The target was 5'-methylthioadenosine/S-adenosylhomocysteine nucleosidase (mtnN) from Buchnera aphidicola subsp. Baizongia pistaciae.

Target sequence: MKKEIKKNYRIGIIAALQQEVQILFNKLKNYKINKISNITFYIGNIHNIHVVLAKSGVGKVFSGITCALLLQKYKVKFIINIGSAGSLNKNLKPGSIIIPTNVCYHDVNLTAFGYSIGQIKNCPKTFLSNTLMLKLTEKYLFENKIKYQKKLMISGDIFIDTCEKKSLLKKRFPKAIAVDMEAAAIAHVCYQFNIPILIIKSISDSSDINAADNFKYFINLASKNSSLVTINVLQTLFKNTKNILFDNNNRC

Starting nanobody, numbered sequentially along the chain: EVQLLESGGGEVQPGGSLRLSCAASGFTFSSYWMSWYRQAPGKQREWVSVNSSGGSTNYAESVKGRFTISRDNAKNTLYLQMSSLRAEDTAVYYCASHYDFSTGEWYDYDYWGQGTLVTVKP

The two are predicted to dock like this:
């Protein structure tokens, strides 16, 4: 019975920084810590749900490696990416909740070969969040009168901290409302392995001249919001695991 | 119903001082991080200062040393003391709150009031 439960189901939760995982770590019961290279995995239970929580480090490569290890080593059934993001939308303040419908890179440009800006060769223009995971999360937020935004989020290995960089991104990606350094890489790995993903972020800065200072100051608020939304939807997502996996297998 | 009412704006000479106030209602004021924002004509709204629910503060680099944020939880009022004012401080000033899931409170964090105009004349 114990082995069958562990074998059948695990949720992977991934964020870049300790502040972004700390609340989930504090909720983890009967946990073990495993390190692979410089990446830390916390294996345990939240609300009696088997969870592998990972602190990946910042950027596309760290988050991509961590996601691949979650999928291959720990056999997680779906991924939740949490943490903070910079705003590209004038009405998104620190603490705001973002549930992206899709993500893409902002630092990939293969347009010389006929691809769209941000598109990797042989990949879709954007990577999609799992539709059922998104709908279940939206239902929770709506029923609790919690405001959020969805839409495109973009990722790259650049912290956006000037008006010039922000304006360029808004010109090239007019539908994007937020920017981070991990989500597109995690979604890309999930796409390659046909694994459902949900992305839950909270705004920590406005991607302007004050962004680095605001990030340092607001990271704990943003991390709290992204983590608590995740904890509150986790049981609903777990109860719907079979439906989520079936819906995702109809992709592509 | 959330309301944020900014006041205390006006015309001032360079080097002058003003104190802005923001009366808040419709939410548990003391539980939320509060900020001042400003918007100059033709520009994007930009962050100026924050006062966390725990009482810590931070400032945009352009106003550090000149502006002081504070609050009075008993009066549900946020303040911005501005000194050494410059022409580039001319803007409509807004207060705003930052959503906090842990309060368990329904809250419209997209709310913006009318703001209060600060004009620094040459």
């Amino acid at each position: 019975m114990k082995k069958e439960i562990k074998k059948n189901y695990r949720i992977g939760i991934i964020a870049a920084l300790q502040q972004e995982v700390q609340i989930l770590f504090n909720k983890l019961k009967n946990y073990k810590i495993n390190k692979i290279s410089n990446i830390t995995f916390y294996i345990g239970n939240i609300h009696n749900i088997h969870v592998v929580l990972a602190k990946s480090g910042v950027g596309k490569v760290f988050s991509g490696i961590t996601c691949a290890l979650l999928l291959q080593k720990y056999k997680v059934k779906f991924i939740i990416n949490i943490g903070s993001a910079g705003s590209l939308n004038k009405n998104l303040k620190p603490g705001s909740i973002i549930i992206p419908t899709n993500v893409c890179y902002h630092d990939v440009n293969l347009t010389a070969f006929g691809y769209s800006i941000g598109q990797i060769k042989n990949c879709p223009k954007t990577f999609l969040s799992n539709t059922l995971m998104l709908k279940l999360t939206e239902k929770y937020l709506f029923e609790n009168k919690i405001k959020y935004q969805k839409k495109l989020m973009i990722s790259g290995d650049i912290f956006i901290d000037t008006c010039e960089k922000k304006s360029l991104l808004k010109k090239r990606f007019p539908k994007a409302i937020a920017v981070d350094m991990e989500a597109a890489a995690i979604a890309h790995v999930c796409y390659q392995f046909n694994i459902p993903i949900l992305i839950i972020k909270s705004i920590s800065d406005s991607s302007d001249i004050n962004a680095a200072d605001n990030f340092k100051y607001f990271i704990n608020l943003a991390s709290k919001n992204s983590s608590l939304v995740t904890i509150n939807v986790l049981q609903t997502l777990f109860k719907n695991t079979k439906n989520i996996l079936f819906d995702n297998n109809n992709r592509c | 119903e959330v309301q944020l009412l900014e006041s205390g704006g006006g015309e001032v000479q360079p080097g002058g001082s003003l104190r802005l106030s923001c009366a808040a209602s419709g939410f548990t004021f003391s539980s939320y991080w509060m900020s001042w924002y400003r918007q100059a004509p033709g520009k994007q709204r930009e962050w100026v200062s924050v006062n966390s629910s725990g009482g810590s503060t931070n400032y945009a680099e352009s106003v550090k040393g000149r502006f002081t944020i504070s609050r009075d939880n008993a009066k549900n009022t946020l303040y911005l003391q501005m000194s050494s004012l410059r022409a580039e401080d001319t803007a409509v000033y807004y207060c705003a709150s930052h959503y906090d899931f842990s309060t368990g409170e329904w809250y419209d964090y997209d709310y913006w009031g009318q703001g209060t105009l600060v004009t620094v004349k040459p």

All structures and effects on binding described here came from computation rather than experiment.

## Mutant 1: W33Y

The binder's W33, in CDR1, rested against the target's helical residues Y217, F218 and L221. With tyrosine in its place, predicted binding was improved, and this mutant became the reference, the best design so far against which the next was compared.

Y33 kept the same partners, suggesting that a smaller aromatic side chain was enough to cover this hydrophobic patch. Elsewhere, binder D110 gained a salt bridge to target K93, while target D213 lost its hydrogen bond to binder N58 and came near the like-charged binder E61. These mixed shifts left the source of the gain uncertain.

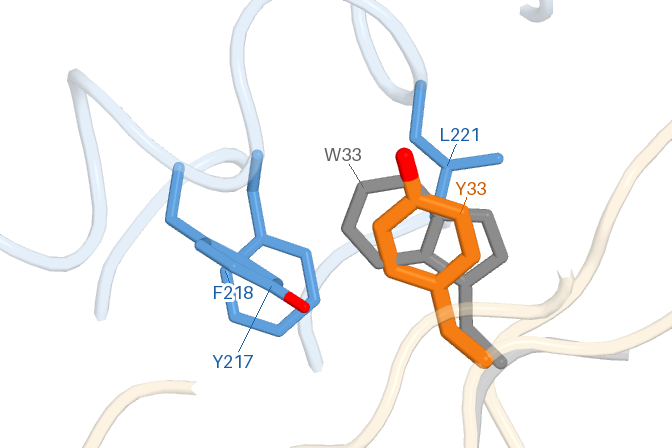
W33Y beside target Y217, F218 and L221, with the old side chain in gray, the new one in orange and target residues in blue. Each close-up shows one of several predicted models, with close polar atoms joined by dashes; some don't hold up in repeat predictions, and the text doesn't count them.

## Mutant 2: N51L

In the binder's CDR2, N51 only grazed target Y217. Leucine left predicted binding essentially unchanged, and the change was not kept.

L51 was just as peripheral. Binder N58 recovered its hydrogen bond to target D213, but some packing against target K93 and N225 was lost. A hydrophobic side chain probably had little target surface to bury from this position.

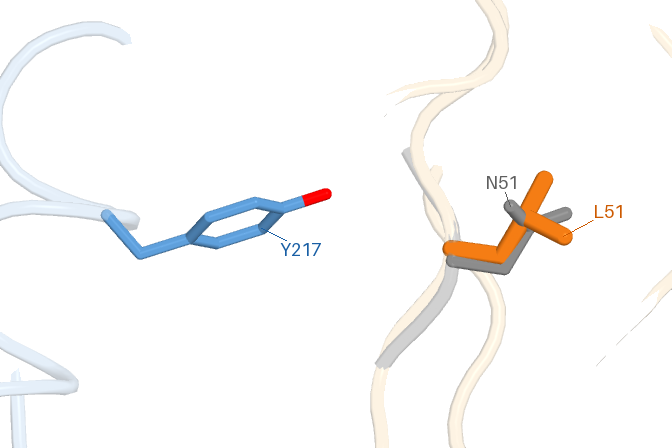
N51L and target Y217.

## Mutant 3: S102A

S102, in the binder's CDR3, lay against target K224 and formed a hydrogen bond with it. The alanine mutant was expected to be a weaker binder, though with some doubt, and serine was retained.

A102 still touched K224 but had no hydroxyl to offer it, a plausible reason for the apparent loss. Binder W106 also shifted from target K145 toward N144 and I146.

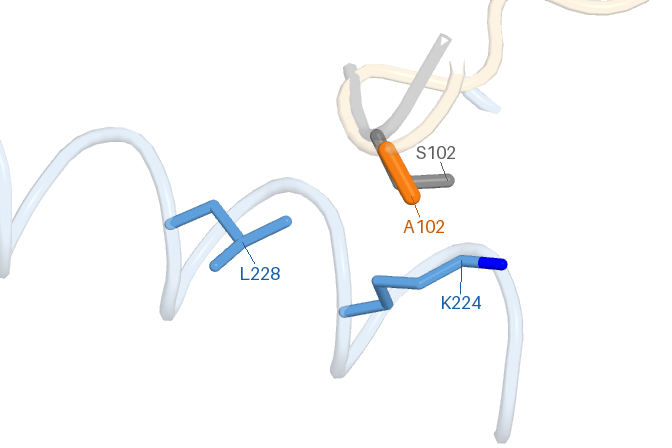
S102A with target K224 and L228.

## Mutant 4: N51F

This change put an aromatic ring in place of binder N51, at the fringe of target Y217. Predicted affinity decreased slightly, so the reference stood.

F51 hardly engaged Y217. Binder S52 gained a hydrogen bond to that tyrosine, but the framework lost the backbone hydrogen bond from E61 to target N210 and the salt bridge from K64 to target D213. Accommodating the bulky ring may have nudged this part of the binder out of position.

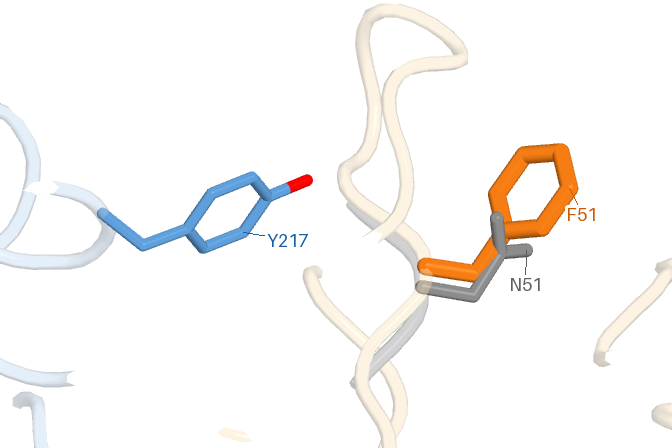
N51F and target Y217.

## Mutant 5: N51I

Isoleucine next replaced binder N51, again at its marginal contact with target Y217. The mutant slightly outperformed the reference in silico, and N51I was carried forward with W33Y.

The contacts stayed the same and did not explain the gain. Since leucine had been neutral and phenylalanine slightly unfavorable, hydrophobicity alone was an unlikely cause. The β-branched shape of isoleucine may have better suited the nanobody's local backbone.

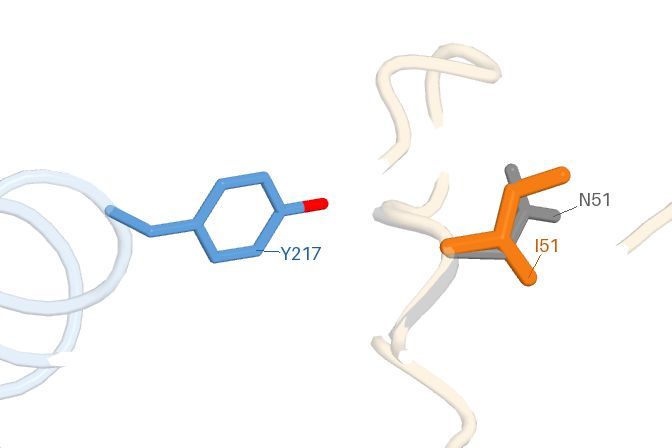
N51I and target Y217.

## Mutant 6: H98V+F101V

Both changes lay in the binder's CDR3. H98 hydrogen-bonded to the backbone of target P94 and packed against P94 and F218, while F101 reached target Y140, I146, N225, L228, V229 and N232. Predicted binding was greatly reduced, and neither valine was kept.

V98 preserved the packing and added target L221, but lost the hydrogen bond. V101 kept a backbone hydrogen bond to N225, yet its packing shrank to N225 and L228. New hydrogen bonds from binder Y107 to target S96, K145 and K147 evidently did not compensate. The missing polar anchor, the reduced hydrophobic cover or both could have been responsible.

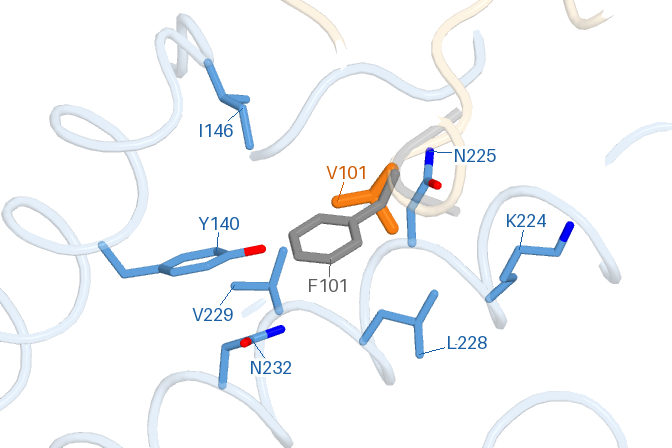
F101V among target Y140, I146, K224, N225, L228, V229 and N232.

## Mutant 7: V50Y+S56Y

In the binder's CDR2, V50 sat against target Y217 and F218, and S56 made a backbone hydrogen bond to Y217. The pair of tyrosines was predicted to destabilize the complex severely and was discarded.

The binder could no longer be placed reliably, so its new contacts could not be interpreted. Crowding around Y217 by one or both large rings was a possible cause.

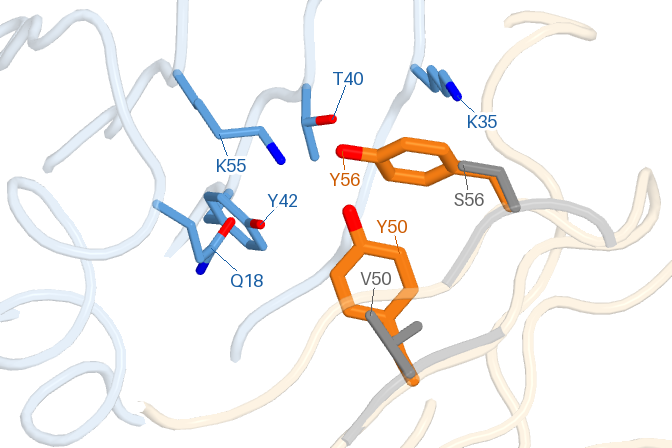
V50Y+S56Y, with the reference laid onto the mutant's pose, near target Q18, K35, T40, Y42 and K55.

## Mutant 8: F101R+Y109D

Binder F101 occupied the largely hydrophobic patch around target I146, L228 and V229. Farther along CDR3, Y109 leaned on target K147 and made a backbone hydrogen bond to target K93. Predicted affinity decreased sharply with the charged replacements, leaving the reference in place.

No dependable binding geometry emerged. Aspartate might have seemed a match for the nearby lysines, but it removed a ring that lay against K147, and arginine would be costly to bury among nonpolar groups. The two effects could not be separated.

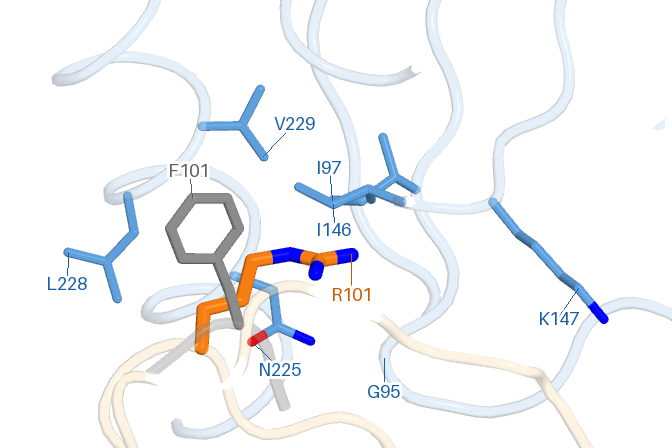
F101R with target G95, I97, I146, K147, N225, L228 and V229.

## Mutant 9: F101L+W106V

Here two aromatic residues of the binder's CDR3 became aliphatic. F101 spanned the target patch that included Y140, I146, L228 and V229, while W106 packed against target K145 and hydrogen-bonded to its backbone. Predicted binding was slightly improved, and both changes entered the reference.

L101 touched target I146, N225 and L228 and kept the backbone hydrogen bond to N225. V106 still met K145, without the hydrogen bond, and binder D110 gained packing against target K147. Unlike valine in mutant 6, leucine still reached I146, which may have made it an adequate substitute. The leaner contacts did not explain an improvement, however, and neither change could be credited alone.

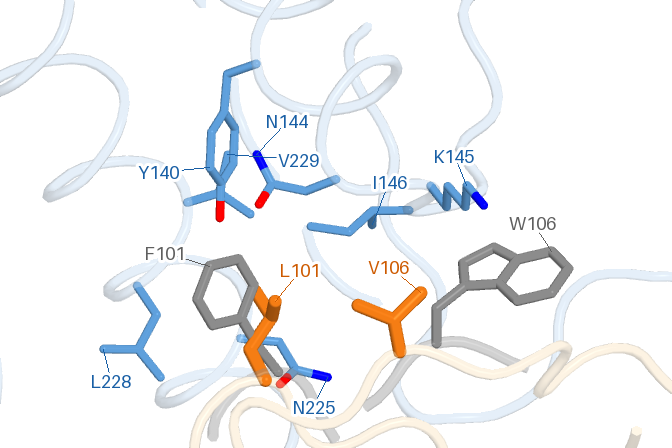
F101L+W106V with target Y140, N144, K145, I146, N225, L228 and V229.

## Mutant 10: V50G+L101F

Binder V50 contacted target Y217 and F218, and binder L101 contacted target I146, N225 and L228. This mutant underperformed by a wide margin in silico and was set aside.

F101 regained target Y140 and V229, but G50 lost F218 and scarcely reached Y217. Neighboring binder residues made new contacts with Y217, while the salt bridge from binder D110 to target K93 disappeared. Because phenylalanine had served in earlier references, the gap or added flexibility at glycine was the likelier cause, although it was not tested alone.

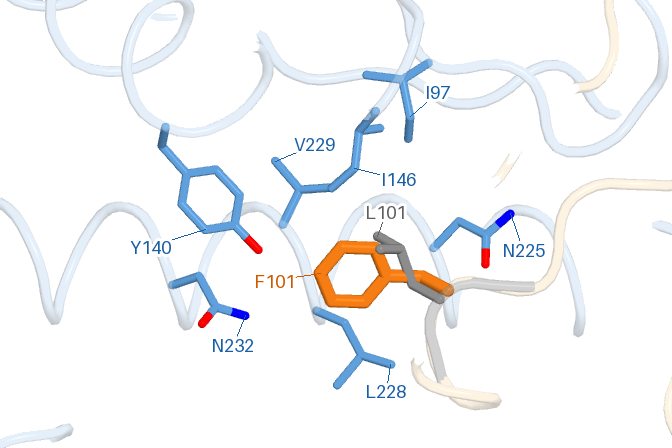
L101F with target I97, Y140, I146, N225, L228, V229 and N232.

## Mutant 11: A96R+L101F

At the base of the binder's CDR3, the small A96 abutted target K93, while L101 lay on target I146, N225 and L228. The double mutant was expected to be a far weaker binder, and the reference was retained.

Its modelled position was too uncertain to yield contacts. With F101 previously tolerated, suspicion fell mainly on arginine, which would bring bulk and positive charge next to a lysine.

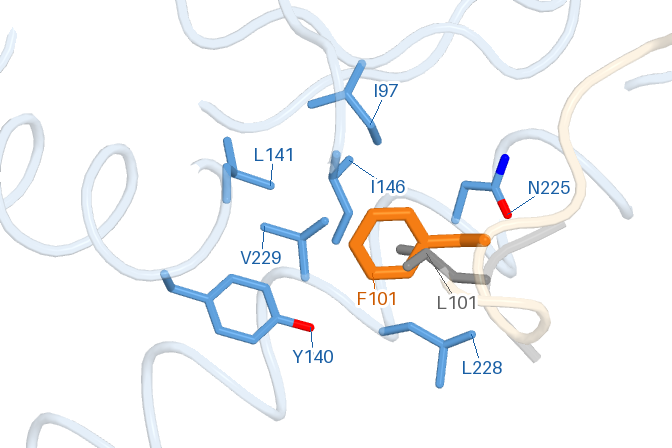
L101F with target I97, Y140, L141, I146, N225, L228 and V229.

## Mutant 12: V50L+H98I

Binder V50 and H98 both touched target F218. V50 also met target Y217, and H98 packed against target P94 and hydrogen-bonded to its backbone. Together the changes greatly reduced predicted binding, and neither was adopted.

L50 kept F218 but lost Y217, which also lost its contacts with binder Y33, S52 and S56 while gaining a hydrogen bond from binder N58. I98 packed against target P94, F218 and L221 without a hydrogen bond, as V98 had. The recurrence suggested that extra packing could not replace histidine's polar contact, though the disturbance around Y217 may have mattered as much.

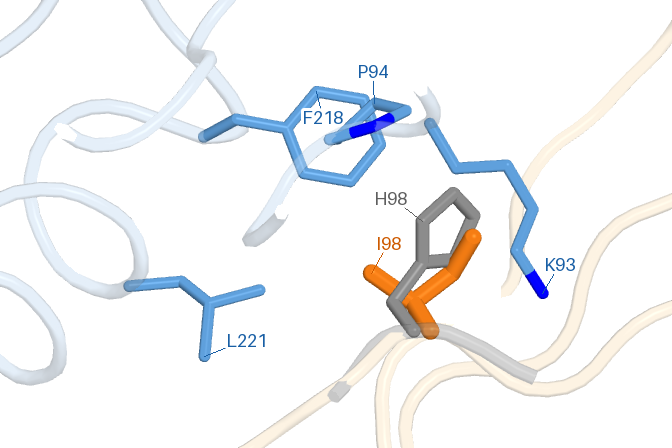
H98I with target K93, P94, F218 and L221.

## Mutant 13: Y99T

Y99, in the binder's CDR3, touched target I146 and made a backbone hydrogen bond to target N225. Predicted affinity stayed about level with threonine, and the reference kept its tyrosine.

T99 preserved the hydrogen bond and packed against target G95 instead. Binder Y109 and D110 lost contacts with target K147, while binder N58 and V106 gained contacts with target N214 and N144, respectively. The backbone at position 99 appeared to matter more than the ring.

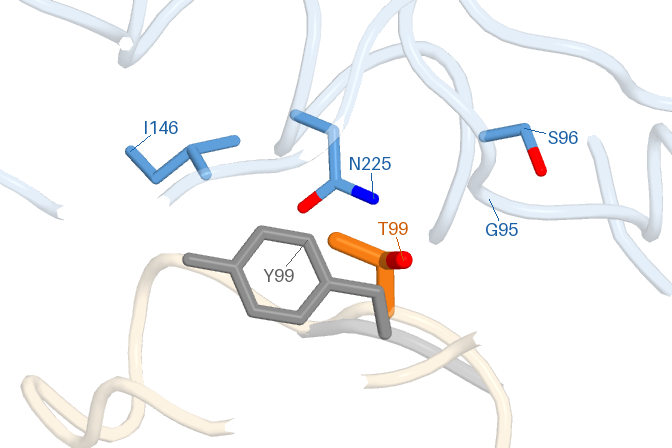
Y99T with target G95, S96, I146 and N225.

## Mutant 14: I51F+D100W

Binder I51 only brushed target Y217, whereas D100, in CDR3, lay against target L221 and formed a salt bridge with target K224. The combination was predicted to destabilize the complex strongly and was not kept.

The model gave no trustworthy placement. Phenylalanine at position 51 had cost little in mutant 4, so trading the charged aspartate for a bulky indole probably contributed more, although D100W was never isolated.

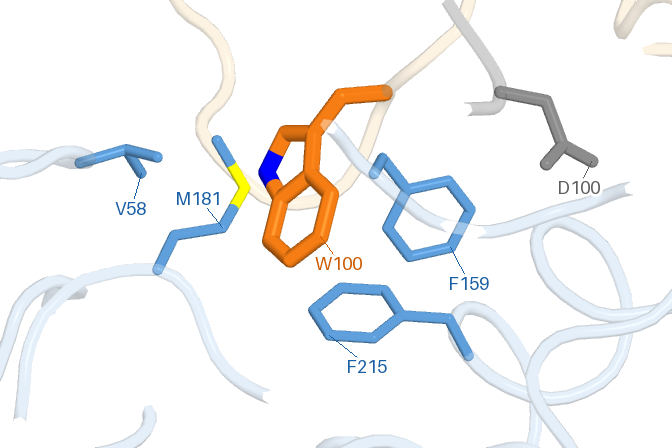
D100W, with the reference laid onto the mutant's pose, near target V58, F159, M181 and F215.

## What the predictions favored

The best design was mutant 9, which carried W33Y+N51I+F101L+W106V. It far outperformed the starting nanobody in silico, and its interface was predicted with confidence.

Final sequence: EVQLLESGGGEVQPGGSLRLSCAASGFTFSSYYMSWYRQAPGKQREWVSVISSGGSTNYAESVKGRFTISRDNAKNTLYLQMSSLRAEDTAVYYCASHYDLSTGEVYDYDYWGQGTLVTVKP

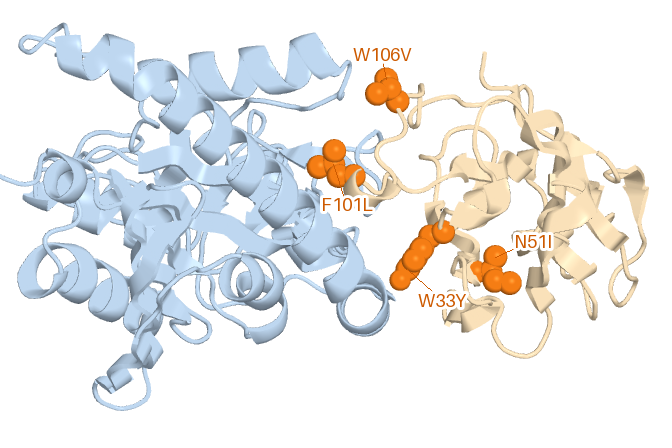
The final complex, with the target in pale blue, the binder in pale orange and the side chains of W33Y+N51I+F101L+W106V as orange spheres.

Against the target's helical patch of Y217, F218 and L221, the predictions favored closely fitted side chains: tyrosine over tryptophan at binder position 33, and valine at 50, with isoleucine slightly preferred at the peripheral position 51. Every mutant that altered V50 or H98 fared far worse, though always with a second change present. Position 98 appeared to need a side chain able to hydrogen-bond to the backbone of target P94. Position 101 was suited by a hydrophobic residue long enough to reach target I146, either leucine or phenylalanine, while positions 99 and 106 tolerated smaller residues.

Around this core, the favored design met the target's lysines with acidic or hydroxyl groups: binder D100 and S102 for K224, D108 for K147, and D110 for K93, which also lay against the binder's small A96. The combined mutants argued against crowding or emptying the space beside target Y217, putting positive charge at binder positions 96 or 101, and giving up the polar contacts of binder H98 and D100 for hydrophobic side chains.